# Changing a minibinder against ribosomal protein L18e

The target is 50S ribosomal protein L18e from Candidatus Bathyarchaeota archaeon.

Target sequence: MSRSPELRSRAARKVLLAVEESAKHSRFWKSVEEILSKSRSRRAEVNIGKIARLTKPGDKIVVPGKVLGGGSIKHAVTVAALSFSSTALNKLRAAGCNVMQIDEFAKVEPKGSGVKIIV

Starting binder sequence: DLAEEIMSLIKKMEELKDKKGAEGEFRKLFYRVLRLLREIERSGDESIDTLRRFYYRFRSLYDEYAYKGKKREARYLEVLIEVAIIIIVKRQQ

Backbone model:
Amino acid sequence: MSRSPELRSRAARKVLLAVEESAKHSRFWKSVEEILSKSRSRRAEVNIGKIARLTKPGDKIVVPGKVLGGGSIKHAVTVAALSFSSTALNKLRAAGCNVMQIDEFAKVEPKGSGVKIIV
Amino acid sequence: DLAEEIMSLIKKMEELKDKKGAEGEFRKLFYRVLRLLREIERSGDESIDTLRRFYYRFRSLYDEYAYKGKKREARYLEVLIEVAIIIIVKRQQ
Repeated sequence: MSRSPELRSRAARKVLLAVEESAKHSRFWKSVEEILSKSRSRRAEVNIGKIARLTKPGDKIVVPGKVLGGGSIKHAVTVAALSFSSTALNKLRAAGCNVMQIDEFAKVEPKGSGVKIIV
Repeated sequence: DLAEEIMSLIKKMEELKDKKGAEGEFRKLFYRVLRLLREIERSGDESIDTLRRFYYRFRSLYDEYAYKGKKREARYLEVLIEVAIIIIVKRQQ
């Protein structure tokens, strides 16, 4: 059973607030903020196959939206997103990836140096 | 030094991922790492880049243990992740 709309709305607001704070001092986070401020229906939906094609082992990426389970990945990356399908989460973890939400990642990497945006 | 000791303990935690009945051994390692993190927090000795390295190693272990269904160990790792984040955030203030 999915969470109530209020909880998902609150969670998304928490992520946007964290990104807005980092965006004050980071061009990377400003770019993420601009993408996330679009309508929720227009946020990124990115399959792990695309992540695999655009990354090398050890890369850190932000997906400003949802990560979906299509395709495969055989190398370890750090992936921060708004959400992950259960299939995506399983495949990413099986490949040795680090998986977290954007708000946690913004606390650890407030400048976003070397981080890629994948949409 | 403290960073070397933490990295050694993390390696020991990684070695336990496929060992049955290792919860007690893991718990002992958890408390040793937590003590060293608290020491780093008080002293300010390690760089923020080193603290980020600890965070990523804890996150990697957490994802691995969660994937294997080892929930008790994953909960200990959640604590280490949270402590690492708190220290990193304080260093940025």

All structures and binding effects described here are computed predictions, not measurements.

## Mutant 1: Y67Q

Tyr67, on the binder's third helix, rests against the target's Arg93 and Ala94. With Y67Q, the binder is expected to bind less tightly. Glutamine hardly reaches either residue, and two other contacts disappear: binder Tyr56 with target Val108, and binder Asp63 with the backbone of target Val99. The broad ring probably supplies packing that a slender amide cannot. The starting design remains the running best.

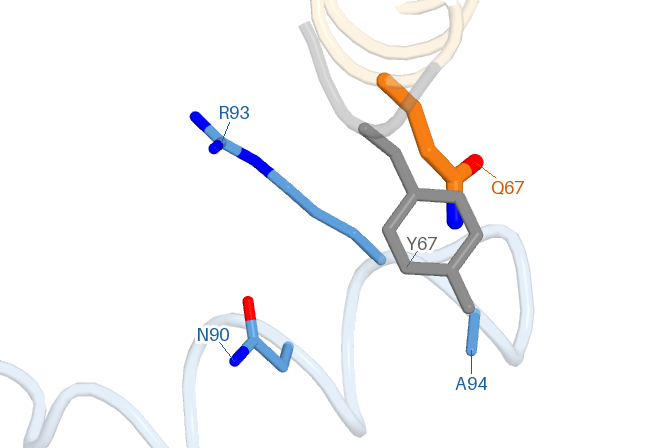
Y67Q beside target Asn90, Arg93 and Ala94, with the old side chain gray, the new one orange and target residues blue. Each close-up shows one of several predicted models, with close polar atoms joined by dashes; only those that persist from model to model count as bonds in the text.

## Mutant 2: A66D

The binder's Ala66, on helix 3, only grazes target Arg93. Introducing A66D is predicted to leave binding intact. Aspartate forms a salt bridge with that arginine, but the attraction may only repay the cost of taking water away from the charges. The change is not kept.

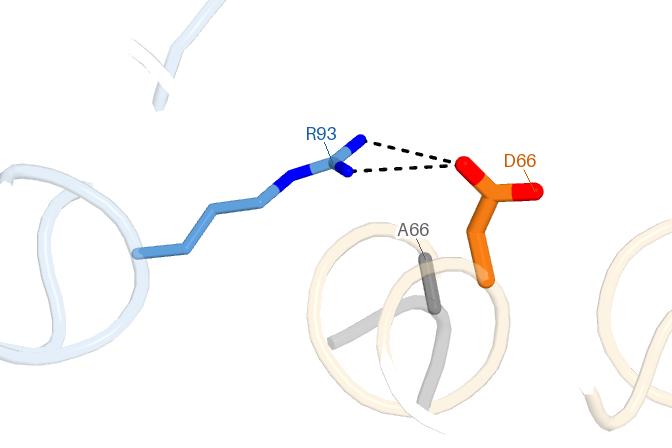
A66D beside target Arg93.

## Mutant 3: Y56H

Binder Tyr56, on helix 3, lies against target Lys60 and Val108 and hydrogen-bonds to Glu109. In the prediction, Y56H appears highly detrimental to binding. The mutant cannot be placed reliably on the target, so its contacts are unknown. The smaller, more polar ring may be unable to provide both the packing and the reach of tyrosine. Tyr56 stays.

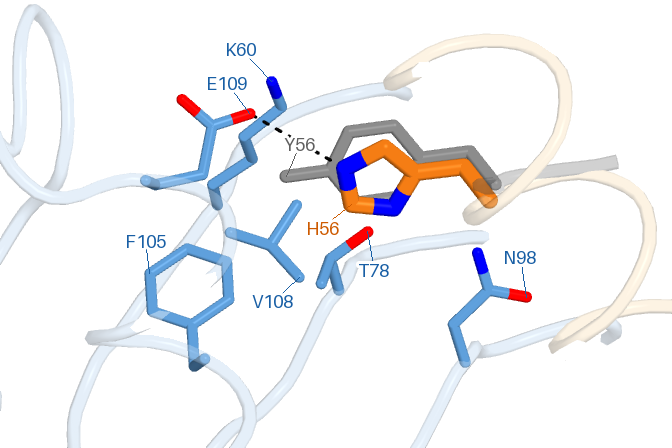
Y56H with target Lys60, Asn98, Val108 and Glu109.

## Mutant 4: I48L, D63N and I85V

On binder helix 3, Ile48 has no persistent target contact, while Asp63 packs and forms a salt bridge with target Arg93 and hydrogen-bonds to the Val99 backbone. Ile85, on binder helix 4, touches target Glu104 and Lys107. The mutant combining I48L, D63N and I85V is modelled as an improved binder and becomes the running best.

Leu48 also stays off the target. Asn63 still leans on target Arg93 and hydrogen-bonds to the backbones of Arg93 and Cys97, while Val85 touches only target Lys107. Binder Tyr55 gains contact with target Met100, and binder Tyr56 loses target Val108. An amide can donate hydrogen bonds to backbone carbonyls, which a carboxylate cannot, but the changes arrive together and none can be credited alone.

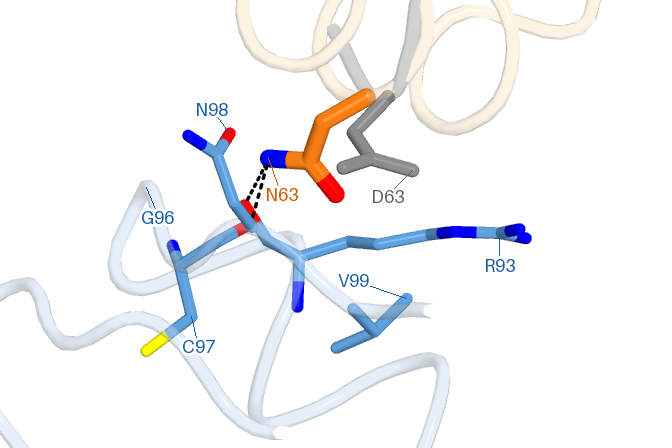
D63N with target Arg93, Cys97, Asn98 and Val99.

## Mutant 5: I81M

Ile81, on binder helix 4, just brushes target Glu104. The predicted interaction of the I81M mutant loses much strength against the running best. Methionine finds no lasting target contact, and binder Tyr55, Asn63 and Tyr67 lose their packing against target Met100, Arg93 and Ala94, respectively. The branched isoleucine may brace the helices that present these residues, and it is retained.

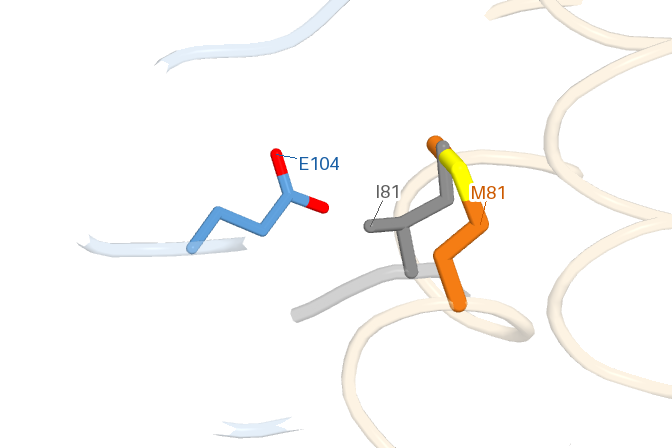
I81M near target Glu104.

## Mutant 6: Y56E

In the running best, Tyr56 sits against target Lys60 and Glu109, hydrogen-bonding to the latter. With Y56E, the binder is expected to bind far less tightly. Glutamate pairs with target Lys60 but puts its negative charge close to Glu109. Binder Tyr55 also loses target Met100, and binder Arg59 loses a hydrogen bond to the target's Val99 backbone. Repulsion may contribute, though the histidine result suggests that losing tyrosine is costly in itself. The change is dropped.

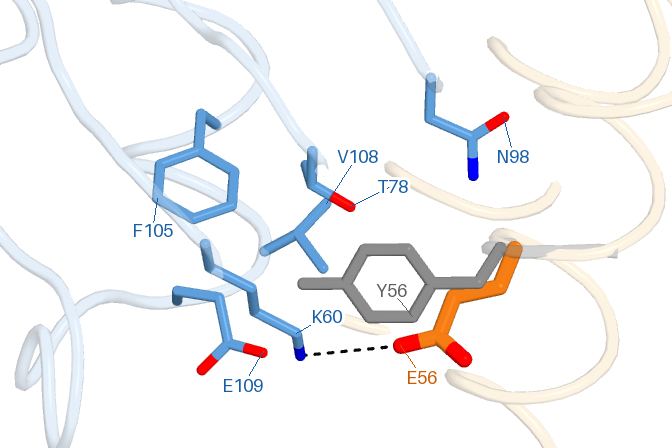
Y56E with target Lys60, Phe105, Val108 and Glu109.

## Mutant 7: R59Q

Arg59, on binder helix 3, lies across target Asn98 and Met100, hydrogen-bonds to the Val99 backbone and forms a salt bridge with Glu104. Introducing R59Q is predicted to lower binding sharply. Glutamine preserves the packing and hydrogen-bonds to target Glu104, but the salt bridge and backbone bond are gone. Arginine's charge and reach therefore seem important, and it stays.

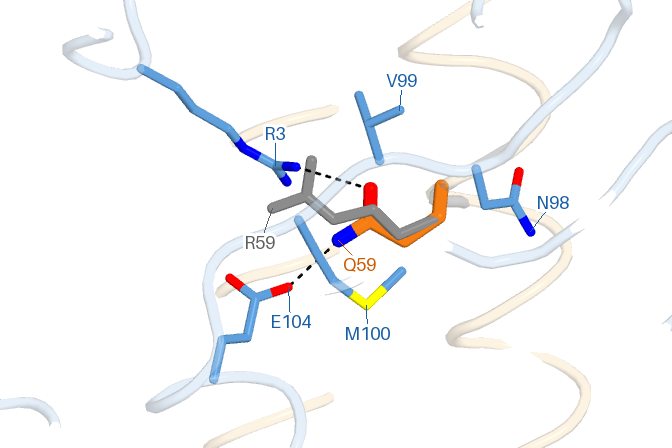
R59Q with target Asn98, Val99, Met100 and Glu104.

## Mutant 8: A66D alongside Asn63

Binder Ala66 still scarcely meets target Arg93, but the binder's nearby position 63 is now uncharged. Here A66D appears inconsequential for predicted binding. The salt bridge to target Arg93 forms again, while binder Arg59 loses its bond to the target's Val99 backbone. An added charge pair seems to offer little here in either setting, so Ala66 remains.

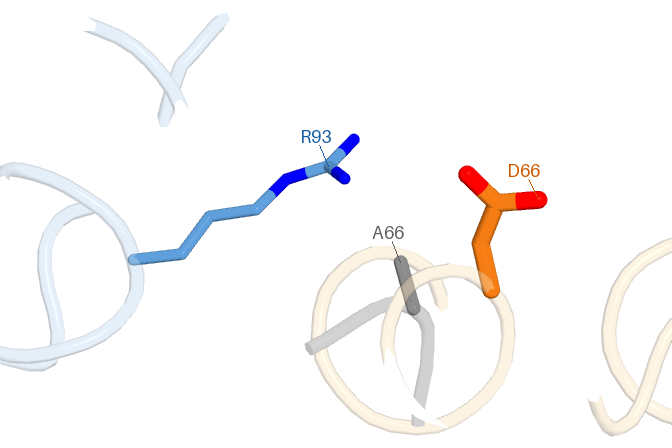
A66D next to target Arg93.

## Mutant 9: Y55A

Tyr55, on binder helix 3, covers target Met100, Glu104 and Val108 and hydrogen-bonds to Glu104. Mutant Y55A is modelled as a severely compromised binder. Alanine keeps only a glancing contact with target Val108. Binder Tyr56 picks up target Met100 and Val108, and binder Asn63 bonds to target Asn98, but the binder's Arg59, Asn63 and Tyr67 each give up other contacts. This rearrangement apparently cannot replace the ring and its hydroxyl, and Tyr55 is kept.

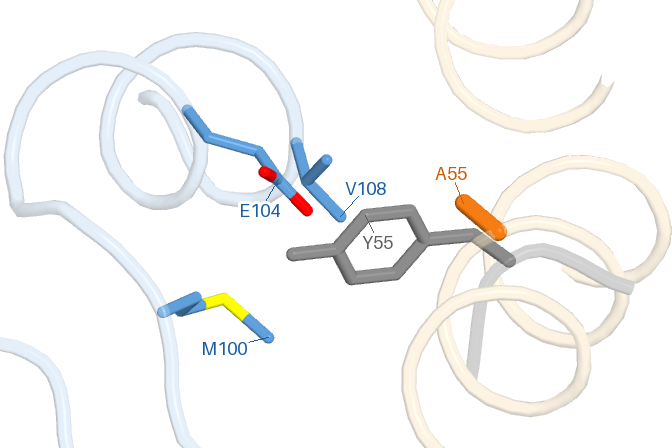
Y55A with target Met100, Glu104 and Val108.

## Mutant 10: R52K

Arg52, on binder helix 3, hydrogen-bonds to the backbone of target Val108 and forms a salt bridge with Glu109. The computed interaction of the R52K mutant gains strength over the running best. Lysine keeps both polar contacts and adds packing against both residues. Its slimmer tip may let the chain settle closer while supplying the same charge. This mutant becomes the running best.

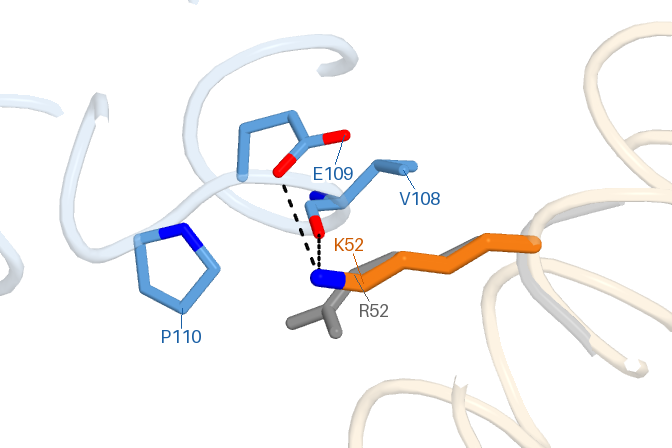
R52K with target Val108, Glu109 and Pro110.

## Mutant 11: R59W, A66Y and V89D

Binder Arg59 touches target Asn98 and Met100 and pairs with Glu104, and binder Ala66 skims target Arg93. Val89, on binder helix 4, rests on target Lys107. With R59W, A66Y and V89D, the binder is expected to bind much less tightly.

Trp59 spreads over target Asn98, Val99 and Met100 but cannot form the salt bridge. Tyr66 lies against target Arg93, which binder Tyr67 releases. Asp89 still meets target Lys107, and binder Val85 gains target Glu104. Losing the arginine is a plausible cause, given R59Q, but the effects cannot be separated. None of these changes is kept.

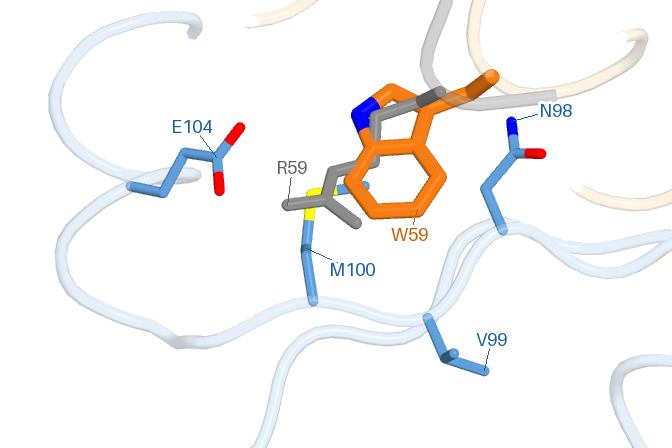
R59W with target Asn98, Val99, Met100 and Glu104.

## Mutant 12: Q92H

Gln92, at the end of binder helix 4, hydrogen-bonds to the backbone of target Lys107 and touches Pro110. Introducing Q92H is predicted to leave binding about the same. Histidine keeps the proline contact without the hydrogen bond, and binder Lys52 loses its bond to the target's Val108 backbone. Those bonds seem dispensable here. The running best keeps Gln92.

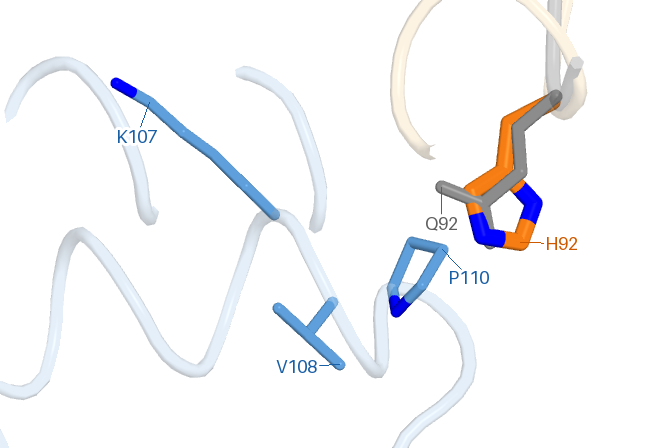
Q92H with target Lys107, Val108 and Pro110.

## Mutant 13: Q92W

The same glutamine, between target Lys107 and Pro110, now becomes tryptophan. Q92W appears detrimental to predicted binding. The ring contacts target Pro110 and Lys111. Binder Lys52 loses its backbone bond to target Val108 and its packing against Glu109, and binder Asn63 loses its backbone bond to target Cys97. Since histidine is tolerated, the likely problem is bulk that shifts the binder. The change is dropped.

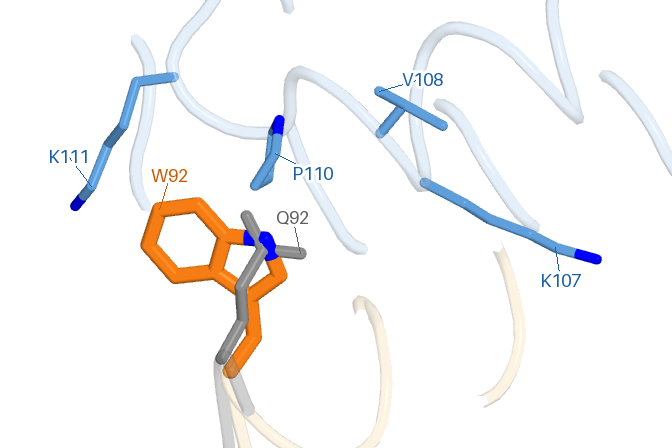
Q92W with target Lys107, Val108, Pro110 and Lys111.

## Mutant 14: N63D

Binder Asn63 currently leans on target Arg93 and hydrogen-bonds to Arg93, Asn98 and the Cys97 backbone. Mutant N63D, which restores the starting residue, is modelled as equivalent to the running best. Aspartate keeps the packing and recovers its salt bridge to target Arg93 and its bond to the Val99 backbone, while the backbone of binder Ser60 loses a bond to target Asn98. The two polar networks seem comparable in value. Asn63 stays.

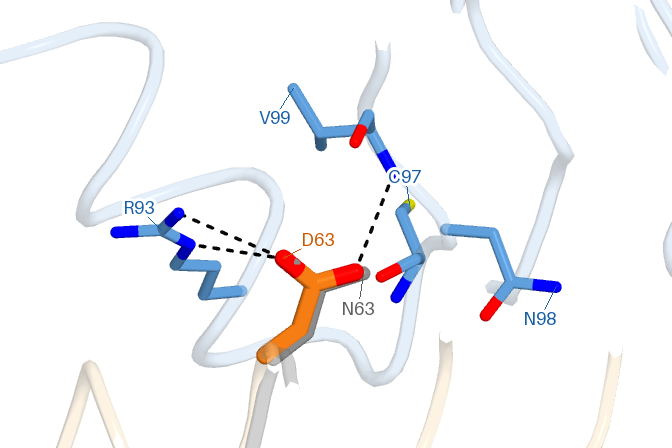
N63D with target Arg93, Cys97, Asn98 and Val99.

## Mutant 15: I88M

Ile88, on binder helix 4, sits against target Val108. The predicted interaction of the I88M mutant keeps the strength of the running best. Methionine only grazes that valine, and binder Lys52 loses its bond to the valine's backbone. Close packing from position 88 is probably a minor contribution. The change is not adopted.

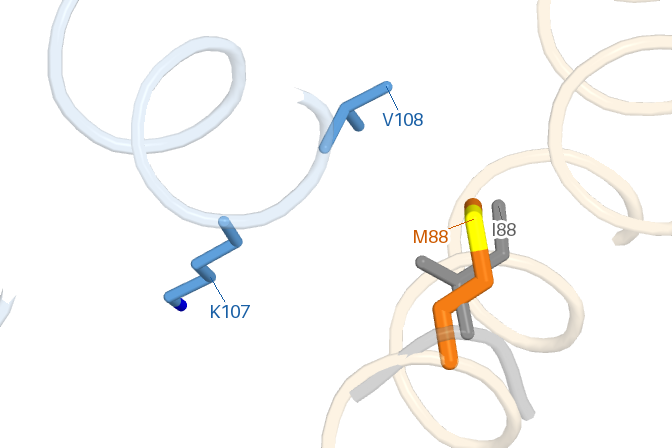
I88M with target Lys107 and Val108.

## Mutant 16: V85D

Binder Val85 rests against target Lys107. With V85D, the binder is expected to bind far less tightly. Aspartate forms a salt bridge with the lysine, but binder Tyr55 loses both its packing and its hydrogen bond with target Glu104, and binder Asn63 stops packing against target Arg93. A carboxylate so near the target's Glu104 probably repels it, disturbing contacts worth more than the new pair. Val85 remains.

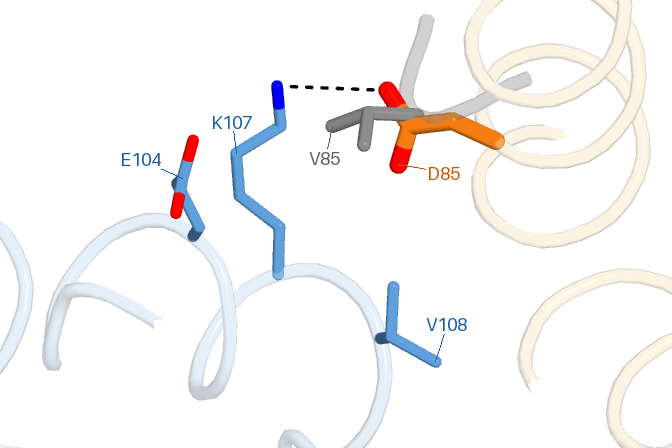
V85D with target Glu104, Lys107 and Val108.

## Mutant 17: V85I

The same valine, touching target Lys107, returns to the starting isoleucine. Introducing V85I is predicted to leave binding intact. The longer side chain reaches target Glu104 as well as Lys107, and either branched hydrophobic residue seems to fit. Valine is kept. Neither this reversal nor N63D undoes the gain of mutant 4, and I48L is never tested alone, so the source of that gain stays unresolved.

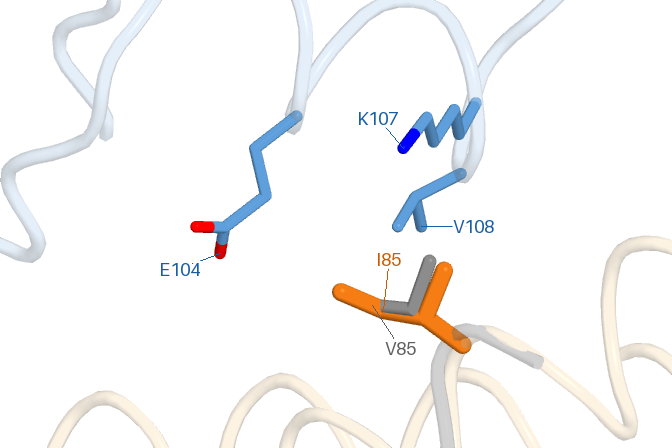
V85I with target Glu104, Lys107 and Val108.

## Mutant 18: L36A

Leu36, on binder helix 2, makes no sustained contact with the target. L36A appears inconsequential for computed binding. Alanine makes none either, and the position is probably too remote to influence the interface. Leu36 stays.

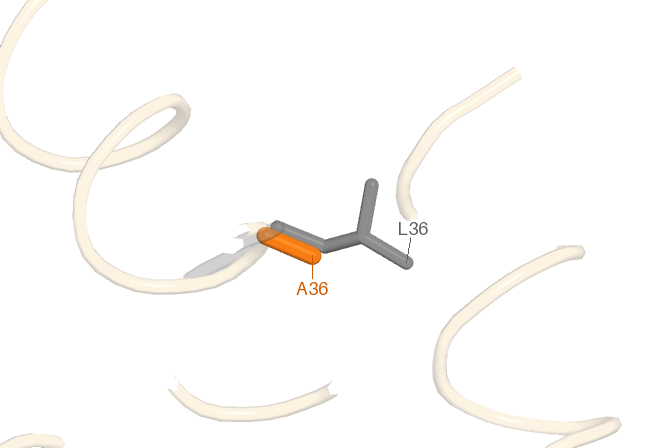
L36A, with no target residue close enough to be drawn.

## Mutant 19: E64Q

Glu64, on binder helix 3, has no lasting target contact. Mutant E64Q is modelled as an improved binder and becomes the running best. Gln64 also stays off the target, but the backbone of binder Tyr56 gains a hydrogen bond to target Asn98, and binder Asn63 switches its backbone partner from target Cys97 to Val99. Direct contacts at position 64 do not explain the gain; removing the charge may let the helix sit differently.

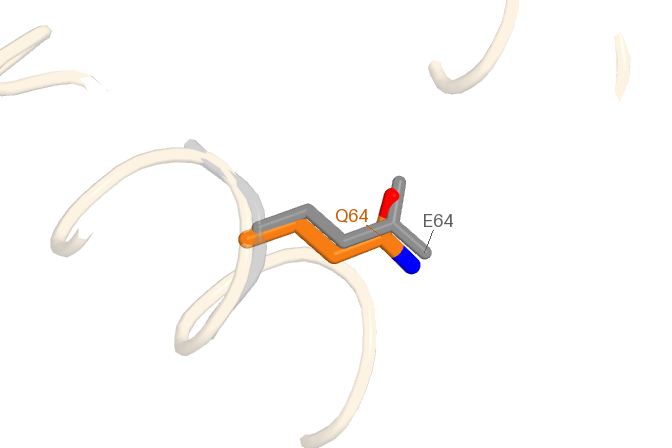
E64Q, with no target residue near enough to be shown.

## The design with I48L, R52K, D63N, E64Q and I85V

Mutant 19 is the best design overall. It is predicted to bind far better than the starting design, and its interface is modelled with confidence.

Final binder sequence: DLAEEIMSLIKKMEELKDKKGAEGEFRKLFYRVLRLLREIERSGDESLDTLKRFYYRFRSLYNQYAYKGKKREARYLEVLIEVAVIIIVKRQQ

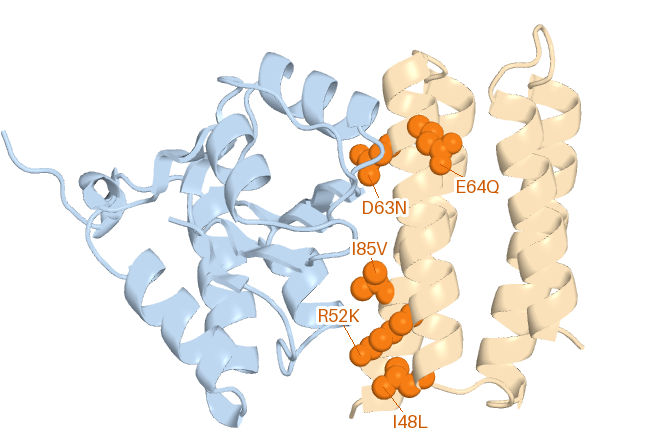
The whole final complex, with the target pale blue, the binder pale orange and side chains that differ from the start as orange spheres.

## What this target wants from a binder

The predictions favor an interface carried by binder helix 3. At its center are tyrosines at 55 and 56, which combine broad packing with hydrogen bonds to target Glu104 and Glu109, and arginine at 59, which pairs with target Glu104. On the flanks, they prefer lysine to arginine at binder position 52, and tyrosine to glutamine at 67. Position 63 accepts asparagine or aspartate, and neutral glutamine is favored over glutamate at 64.

On binder helix 4, the predictions favor isoleucine at 81, valine or isoleucine at 85, and a moderately sized residue such as glutamine or histidine at 92.

They argue against shrinking the tyrosines, removing the charge at 59, placing acids at 56 or 85, and using methionine at 81 or tryptophan at 92. A new salt bridge is not enough to raise predicted affinity: those made from binder positions 56, 66 and 85 all come with unchanged or much weaker predicted binding.